Sequence variants of a minibinder against S-adenosylmethionine decarboxylase proenzyme

We start with an 88-residue minibinder that lays its first strand alongside a strand of its target, S-adenosylmethionine decarboxylase proenzyme. Every structure here is computed, as is every verdict on whether a mutation helps, hurts or leaves binding alone; nothing is measured.

The target sequence is: MKTGVGLGRHLVVEMYDCDIKVLDSINLIRQALLEAARAANSTVLGDYFHKFYPQGVTGVVVVAESHLSIHTWPEYGFAAVDIFTCGEHTEPWRALEVLKKTLKPRRMMVMEMKRGLYEVISKSEEVSQRDELKSGI

The starting binder is: SPPFEMIVIRQEPTSKGEVLIISIYEDDKNNGRPTKITVIAANGNTATKEGLTEGDDIDEVIDELVDGLNLDDPEEIAEIKEFLREAQ

Backbone model:
């Protein structure tokens, strides 16, 4: 039984004391999240970003492997980030490196969890019955 | 650059439930490896290693952490050791 194997990895990120001007720039945030998606070795399908009054940006990049998202609070110097990528070929921590470089947080908290474990961890005794059919061939 | 600190919480599935691995990274210390690791097993038992440096053998650190959890199930022990290796 394979331990810790799943369909994807999800990084839930708190970024504290970020560069305020970057947090309030829809163009810089969009560019950073698209670059992060590429750094994660994922395939961009589309994106959507919205600029709030009086400040703040929210956005998402949809990739074939799942998604990346961000929501900024320039008034607190804070960004909330999701990096969710599936497949062994993806490198979600490289996406985080890109965002760290752009947003320049002084402190981060990162929660990493593996998603889709149910389908990978489970083994069934019914495999024995299928193996019996194969060996009778 | 201002001082940097990162806290990483990894939630991993074991045969006995979820284990949490909490690693603290401090600016320029320990060649980008954690200076503190806390493990919380599914039953709530907790072990911590802090003050980690380049001189620490990672396999020895892992063994000491898992020993400190006082677990009895060999499969659970092996699973947690593997997750700790992957966290490095």
């Amino acid at each position: 039984m394979k331990t810790g194997v799943g369909l994807g990895r999800h990084l839930v990120v708190e970024m504290y004391d970020c560069d305020i001007k970057v947090l309030d720039s829809i163009n810089l945030i969009r560019q950073a999240l698209l670059e992060a998606a590429r750094a994660a070795n994922s395939t961009v399908l589309g994106d959507y970003f919205h600029k709030f009054y009086p400040q703040g940006v929210t956005g998402v990049v949809v990739v074939a492997e799942s998604h990346l998202s961000i929501h900024t609070w320039p008034e607190y110097g804070f960004a909330a980030v999701d990096i969710f990528t599936c497949g062994e070929h993806t490198e979600p921590w490289r996406a985080l490196e890109v965002l760290k470089k752009t947003l320049k947080p002084r402190r981060m908290m990162v929660m990493e969890m593996k998603r889709g474990l149910y389908e990978v961890i489970s083994k069934s005794e019914e495999v024995s019955q299928r193996d019996e059919l194969k060996s009778g061939i | 650059s201002p001082p940097f600190e990162m806290i990483v919480i990894r939630q991993e599935p074991t045969s006995k439930g979820e284990v949490l691995i909490i690693s603290i990274y401090e600016d320029d210390k320990n060649n980008g490896r954690p200076t503190k690791i806390t493990v919380i097993a599914a039953n709530g038992n907790t072990a911590t290693k802090e003050g980690l440096t380049e001189g620490d053998d990672i396999d020895e650190v892992i063994d000491e952490l898992v020993d400190g959890l006082n677990l009895d199930d060999p499969e659970e022990i092996a699973e947690i050791k593997e997750f700790l290796r992957e966290a490095q």

Binder residues Glu5, Ile7, Ile9 and Gln11 form backbone hydrogen bonds along the target strand from Arg106 to Glu112. Between them, Phe4 and Met6 rest on target Met108, and Val8 on target Trp93. The binder's Arg10 and Glu12 form salt bridges with target Glu112 and Lys114, respectively, while its second helix reaches target Thr3, Gly4 and Lys114. Each design mutates the best binder so far and is compared with it.

Design 1. We change methionine 6 to leucine in the first strand, and phenylalanine 83 to tyrosine in the second helix. The pair is predicted to strengthen binding, and we carry it forward. Leu6 still rests on target Met108, while Tyr83 only grazes target Gly4 and Lys114. Binder Glu86 loses its salt bridge, but Ile7 and Ile9 now meet target Met109. That added hydrophobic contact may explain the gain, though we cannot credit either mutation alone.

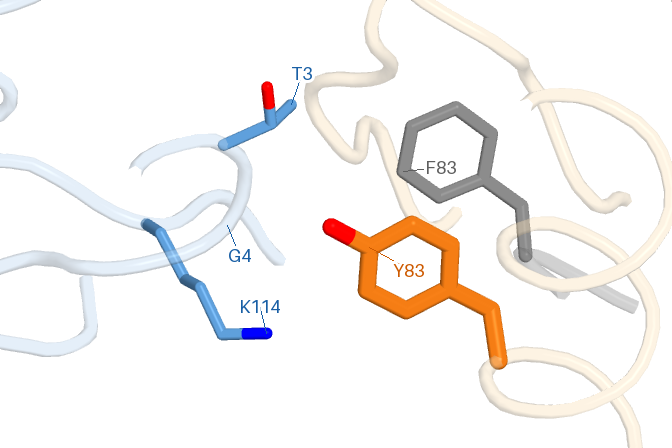
Phenylalanine 83 to tyrosine, with the old side chain gray, the new one orange, and target Thr3, Gly4 and Lys114 blue. Only one of the repeated predictions is pictured each time, with dashes for its possible hydrogen bonds; the text follows the consensus of the predictions, so the two can differ.

Design 2. In the first strand, we take glutamate 5 to tyrosine and leucine 6 back to methionine. The modelled interaction gets weaker. Both positions keep their contacts with target Met108, but binder Ile7 and Ile9 let go of target Met109, a plausible source of the loss. Glu5 and Leu6 stay.

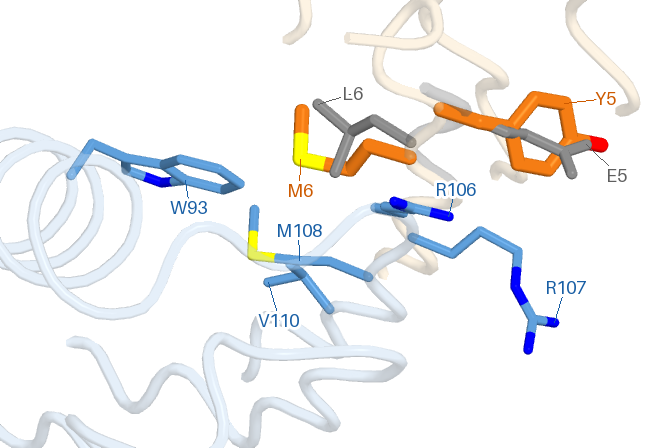
Glutamate 5 to tyrosine and leucine 6 to methionine, with target Trp93, Arg106, Arg107, Met108 and Val110.

Design 3. Glutamate 5 to tryptophan, on its own, leaves predicted binding about the same. The backbone hydrogen bond to target Met108 survives, as it needs no particular side chain. Binder Gln11 gains contact with target Met111 while Phe4 leaves target Lys100 and Met108, perhaps an even trade. As with any tie, we retain the best design so far.

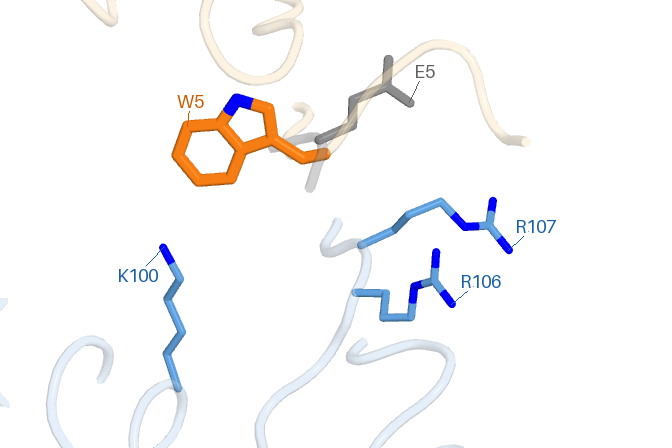
Glutamate 5 to tryptophan, with target Lys100, Arg106 and Arg107.

Design 4. Next come glutamate 5 to glutamine and leucine 6 to alanine, which together are predicted to weaken binding. Gln5 pairs its backbone with target Arg106 and Met108, and Ala6 still touches the latter, but binder Ile9 loses target Met109. Alanine offers much less hydrophobic surface than leucine, which may be the cost, although it is not tested alone. We keep neither mutation.

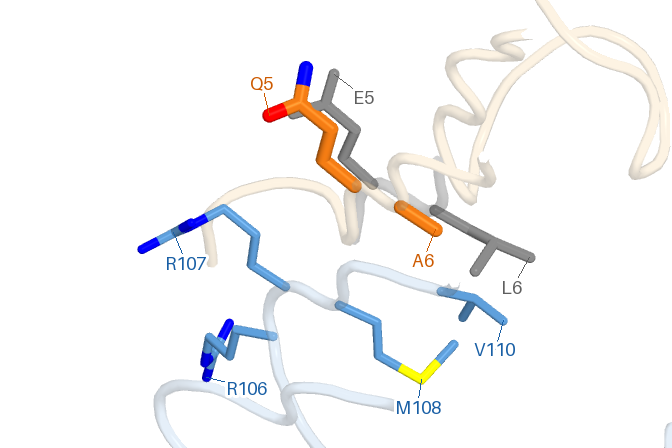
Glutamate 5 to glutamine and leucine 6 to alanine, with target Arg106, Arg107, Met108 and Val110.

Design 5. In the loop after the first strand, we change serine 15 to alanine. The modelled interaction holds steady. Neither residue makes lasting contact with the target, so the hydroxyl appears dispensable.

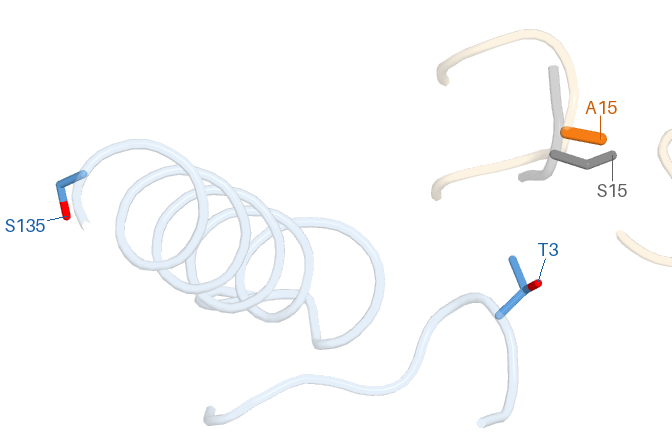
Serine 15 to alanine, with target Thr3 and Ser135.

Design 6. In the same loop, glycine 17 to glutamine makes little difference to predicted binding. The position has no stable partner on the target before or after. Binder Glu79 gains a hydrogen bond to target Thr3, without evident benefit.

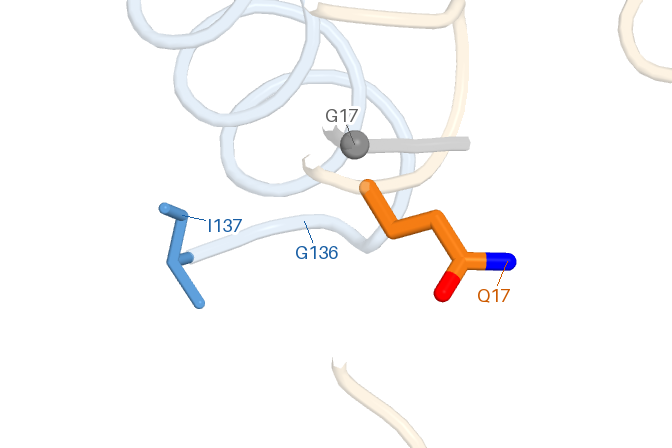
Glycine 17 to glutamine, with target Gly136 and Ile137.

Design 7. Staying in that loop, we change threonine 14 to glutamine and lysine 16 to tyrosine. The modelled interaction gets far weaker, and the binder can no longer be placed with confidence. Previously, Thr14 only brushed target Thr3 and Lys16 had no steady partner, so the contacts do not explain the loss. We set the pair aside.

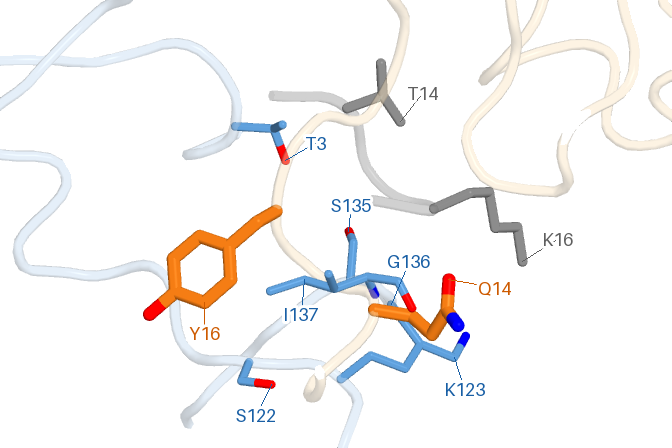
Threonine 14 to glutamine and lysine 16 to tyrosine, laid onto the earlier design's pose, with target residues including Thr3, Ser122 and Lys123.

Design 8. Back in the first strand, glutamine 11 to proline is predicted to strengthen binding. The backbone hydrogen bond with target Glu112 disappears, and the ring settles against target Met111 and Met113. Proline lacks an amide hydrogen and often disrupts strands, but near the end of this pairing, nonpolar contact with the methionines seems to outweigh the lost bond. This becomes the best design so far.

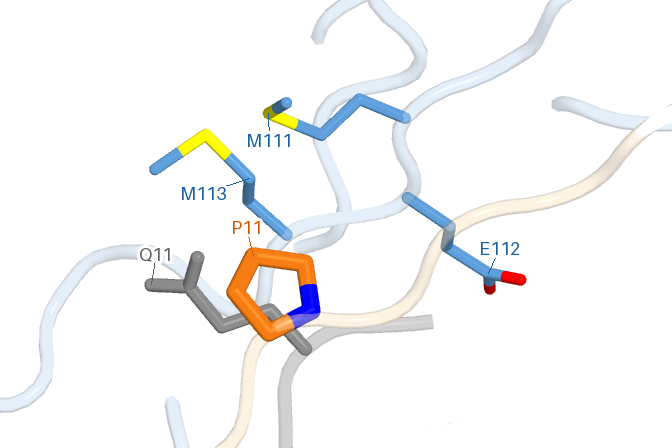
Glutamine 11 to proline, with target Met111, Glu112 and Met113.

Design 9. We now combine proline 2 to aspartate, in the opening loop, with glutamate 5 to arginine. Predicted binding is essentially unchanged. Asp2 gives up proline's contact with target Arg106. Position 5 loses target Arg106 and Arg107 but keeps its backbone bond to target Met108, and binder Tyr83 picks up target Thr3. Even a charge reversal is tolerated here, suggesting that position 5 works mainly through its backbone.

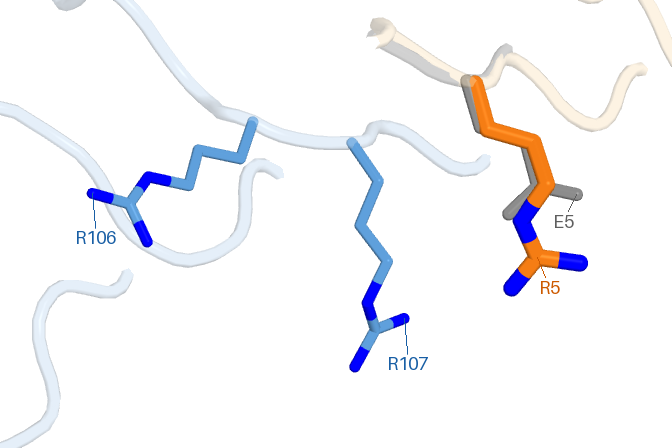
Glutamate 5 to arginine, with target Arg106 and Arg107.

Design 10. Here we change proline 3 to leucine, in the opening loop, and leucine 6 to arginine. This is predicted to weaken binding greatly, leaving no reliable pose, and we drop it. Pro3 only skimmed target Arg106, whereas Leu6 lay against target Met108. A charge on that hydrophobic surface is the likelier culprit, though the loop mutation may contribute.

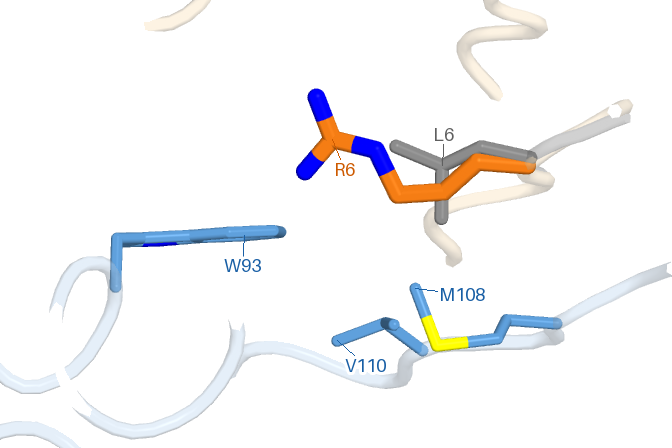
Leucine 6 to arginine, laid onto the earlier design's pose, with target Trp93, Met108 and Val110.

Design 11. With phenylalanine 4 to tyrosine and leucine 6 to tyrosine, both in the first strand, the modelled interaction gets weaker. Tyr4 retains target Lys100 and Pro105 through Met108, and Tyr6 retains target Met108, but binder Glu5 loses its backbone bond to target Arg106. The added bulk and hydroxyls may strain the strand pairing. Phe4 and Leu6 remain.

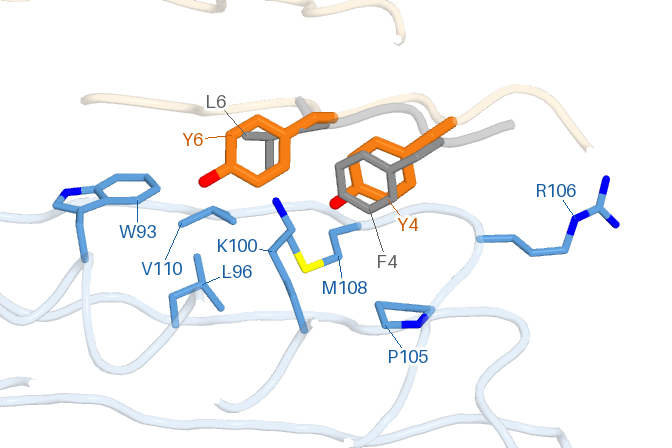
Phenylalanine 4 to tyrosine and leucine 6 to tyrosine, with target residues including Trp93, Lys100, Pro105 and Met108.

Design 12. In the second helix, glutamate 75 to arginine is predicted to preserve binding. Glutamate's faint contact with target Met1 vanishes, and arginine finds no steady replacement, which suggests a peripheral position. Binder Pro11 also loses target Met113, at no apparent cost.

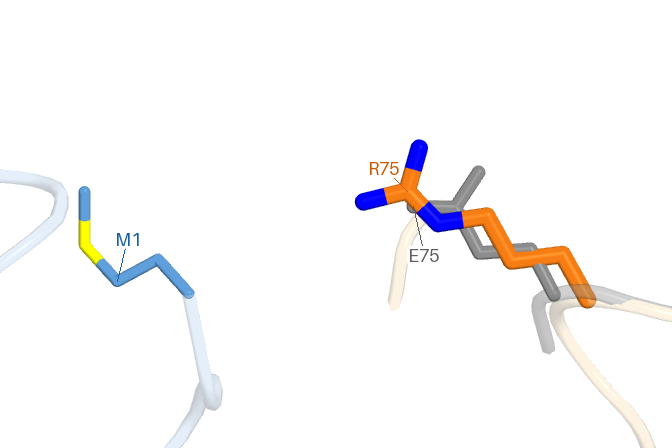
Glutamate 75 to arginine, with target Met1.

Design 13. Midway along the first strand, we take isoleucine 7 to asparagine and isoleucine 9 to valine. The modelled interaction is about as strong as before. Both keep their backbone hydrogen bonds, and Asn7 still touches target Met109. The shorter Val9 loses target Met109 and Met111, while binder Tyr83 gains target Thr3. Backbone pairing may matter more here than the exact side chains.

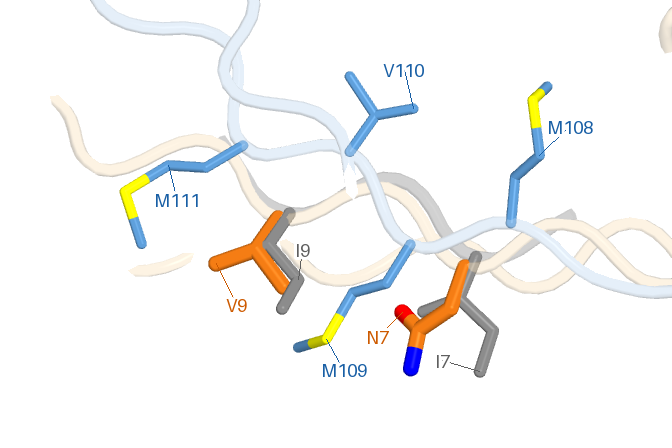
Isoleucine 7 to asparagine and isoleucine 9 to valine, with target Met108 through Met111.

Design 14. We change proline 3 to aspartate and leucine 6 to methionine. The modelled interaction gets stronger, and we carry both forward. Where leucine reached only target Met108, Met6 also reaches target Trp93 and Val110. Asp3, like proline, hardly touches target Arg106, though its negative charge may suit that neighbourhood. Binder Pro2 loses target Arg106, and binder Phe4 and Glu5 lose target Arg107. Methionine's broader contact may help, but the same mutation was part of design 2, so any benefit appears to depend on context or may come from Asp3.

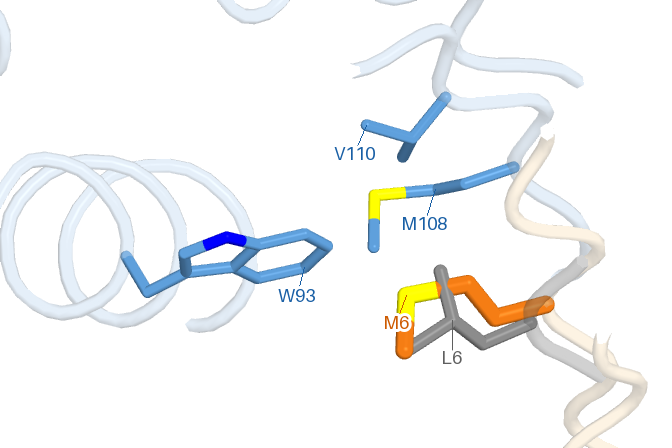
Leucine 6 to methionine, with target Trp93, Met108 and Val110.

Design 15. In the second helix, glutamate 79 to lysine and tyrosine 83 to phenylalanine leave predicted binding much as it was. Phe83 stays against target Gly4 but, lacking the hydroxyl, loses the hydrogen bonds to the backbone of target Thr3 and Gly4. Where Glu79 hydrogen-bonded to target Thr3, Lys79 bonds to that residue's backbone and lies against it, possibly compensating.

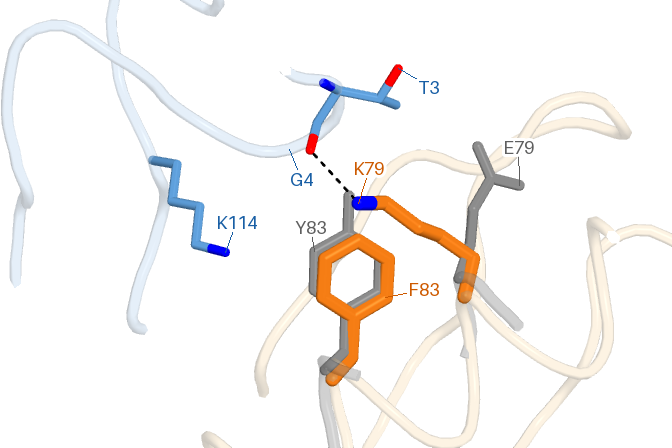
Glutamate 79 to lysine and tyrosine 83 to phenylalanine, with target Thr3, Gly4 and Lys114.

Design 16. At opposite ends of the first strand, we change phenylalanine 4 to isoleucine and proline 13 to glutamine. Predicted binding stays level, although the pose shifts. Ile4 trades the ring's broad contact for a backbone hydrogen bond to target Arg107, and Gln13 only grazes target Gly4 and Leu117, where proline nestled. Binder Glu12 no longer lies against target Lys114. Binder Glu5 loses its backbone bond to target Arg106 but gains a salt bridge with target Lys100, which may offset the losses.

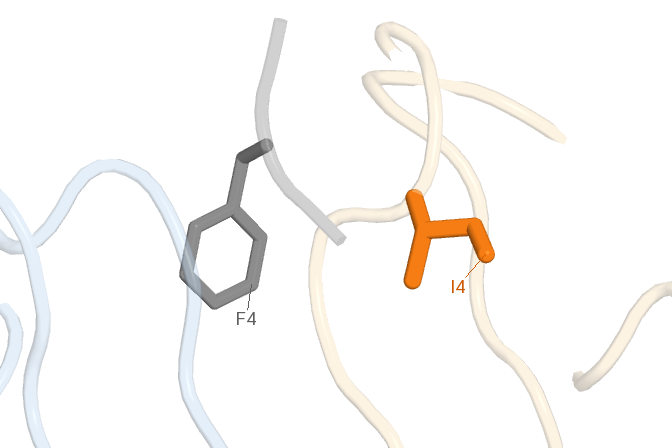
Phenylalanine 4 to isoleucine, with the old binder laid onto the new pose and no target residue near enough to draw.

The best overall is design 14, which is predicted to bind far more strongly than the start and has a confidently modelled interface. It differs from the start by Asp3, Pro11 and Tyr83, with position 6 back at methionine.

Its sequence is: SPDFEMIVIRPEPTSKGEVLIISIYEDDKNNGRPTKITVIAANGNTATKEGLTEGDDIDEVIDELVDGLNLDDPEEIAEIKEYLREAQ

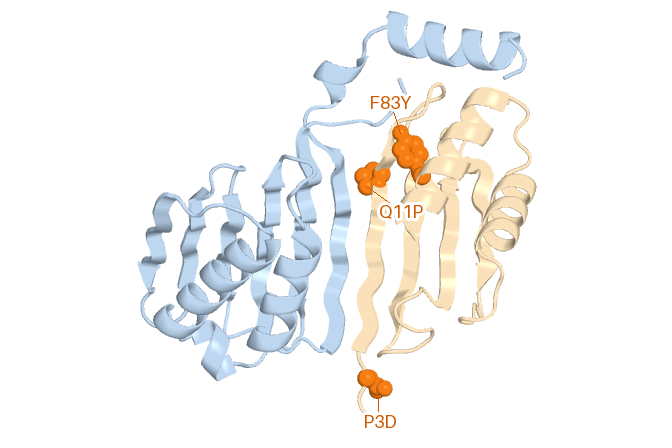
The final complex, with the target pale blue, the binder pale orange, and side chains that differ from the start as orange spheres.

So what does this target want? The predictions favor a binder strand that pairs with target Arg106 through Glu112 using the backbones of positions 5, 7 and 9, whose side chains have some freedom. They favor hydrophobic cover for target Trp93, Met108 and Val110, supplied here by binder Phe4, Met6 and Val8. Leucine also serves at 6, and isoleucine is tolerated at 4 in a shifted pose. Proline at 11, facing the target's methionines, is the only gain traced to a single mutation.

Around that core, the favored design matches charges: binder Arg10 meets target Glu112, binder Glu12 and Glu86 meet target Lys114, and binder Glu82 meets target Lys2, though none is tested directly. An aromatic ring at binder position 83 covers target Gly4. The predictions argue against alanine, arginine or tyrosine at 6, and against combining Gln14 with Tyr16 in the binder's loop, with the caution that each warning comes from paired mutations.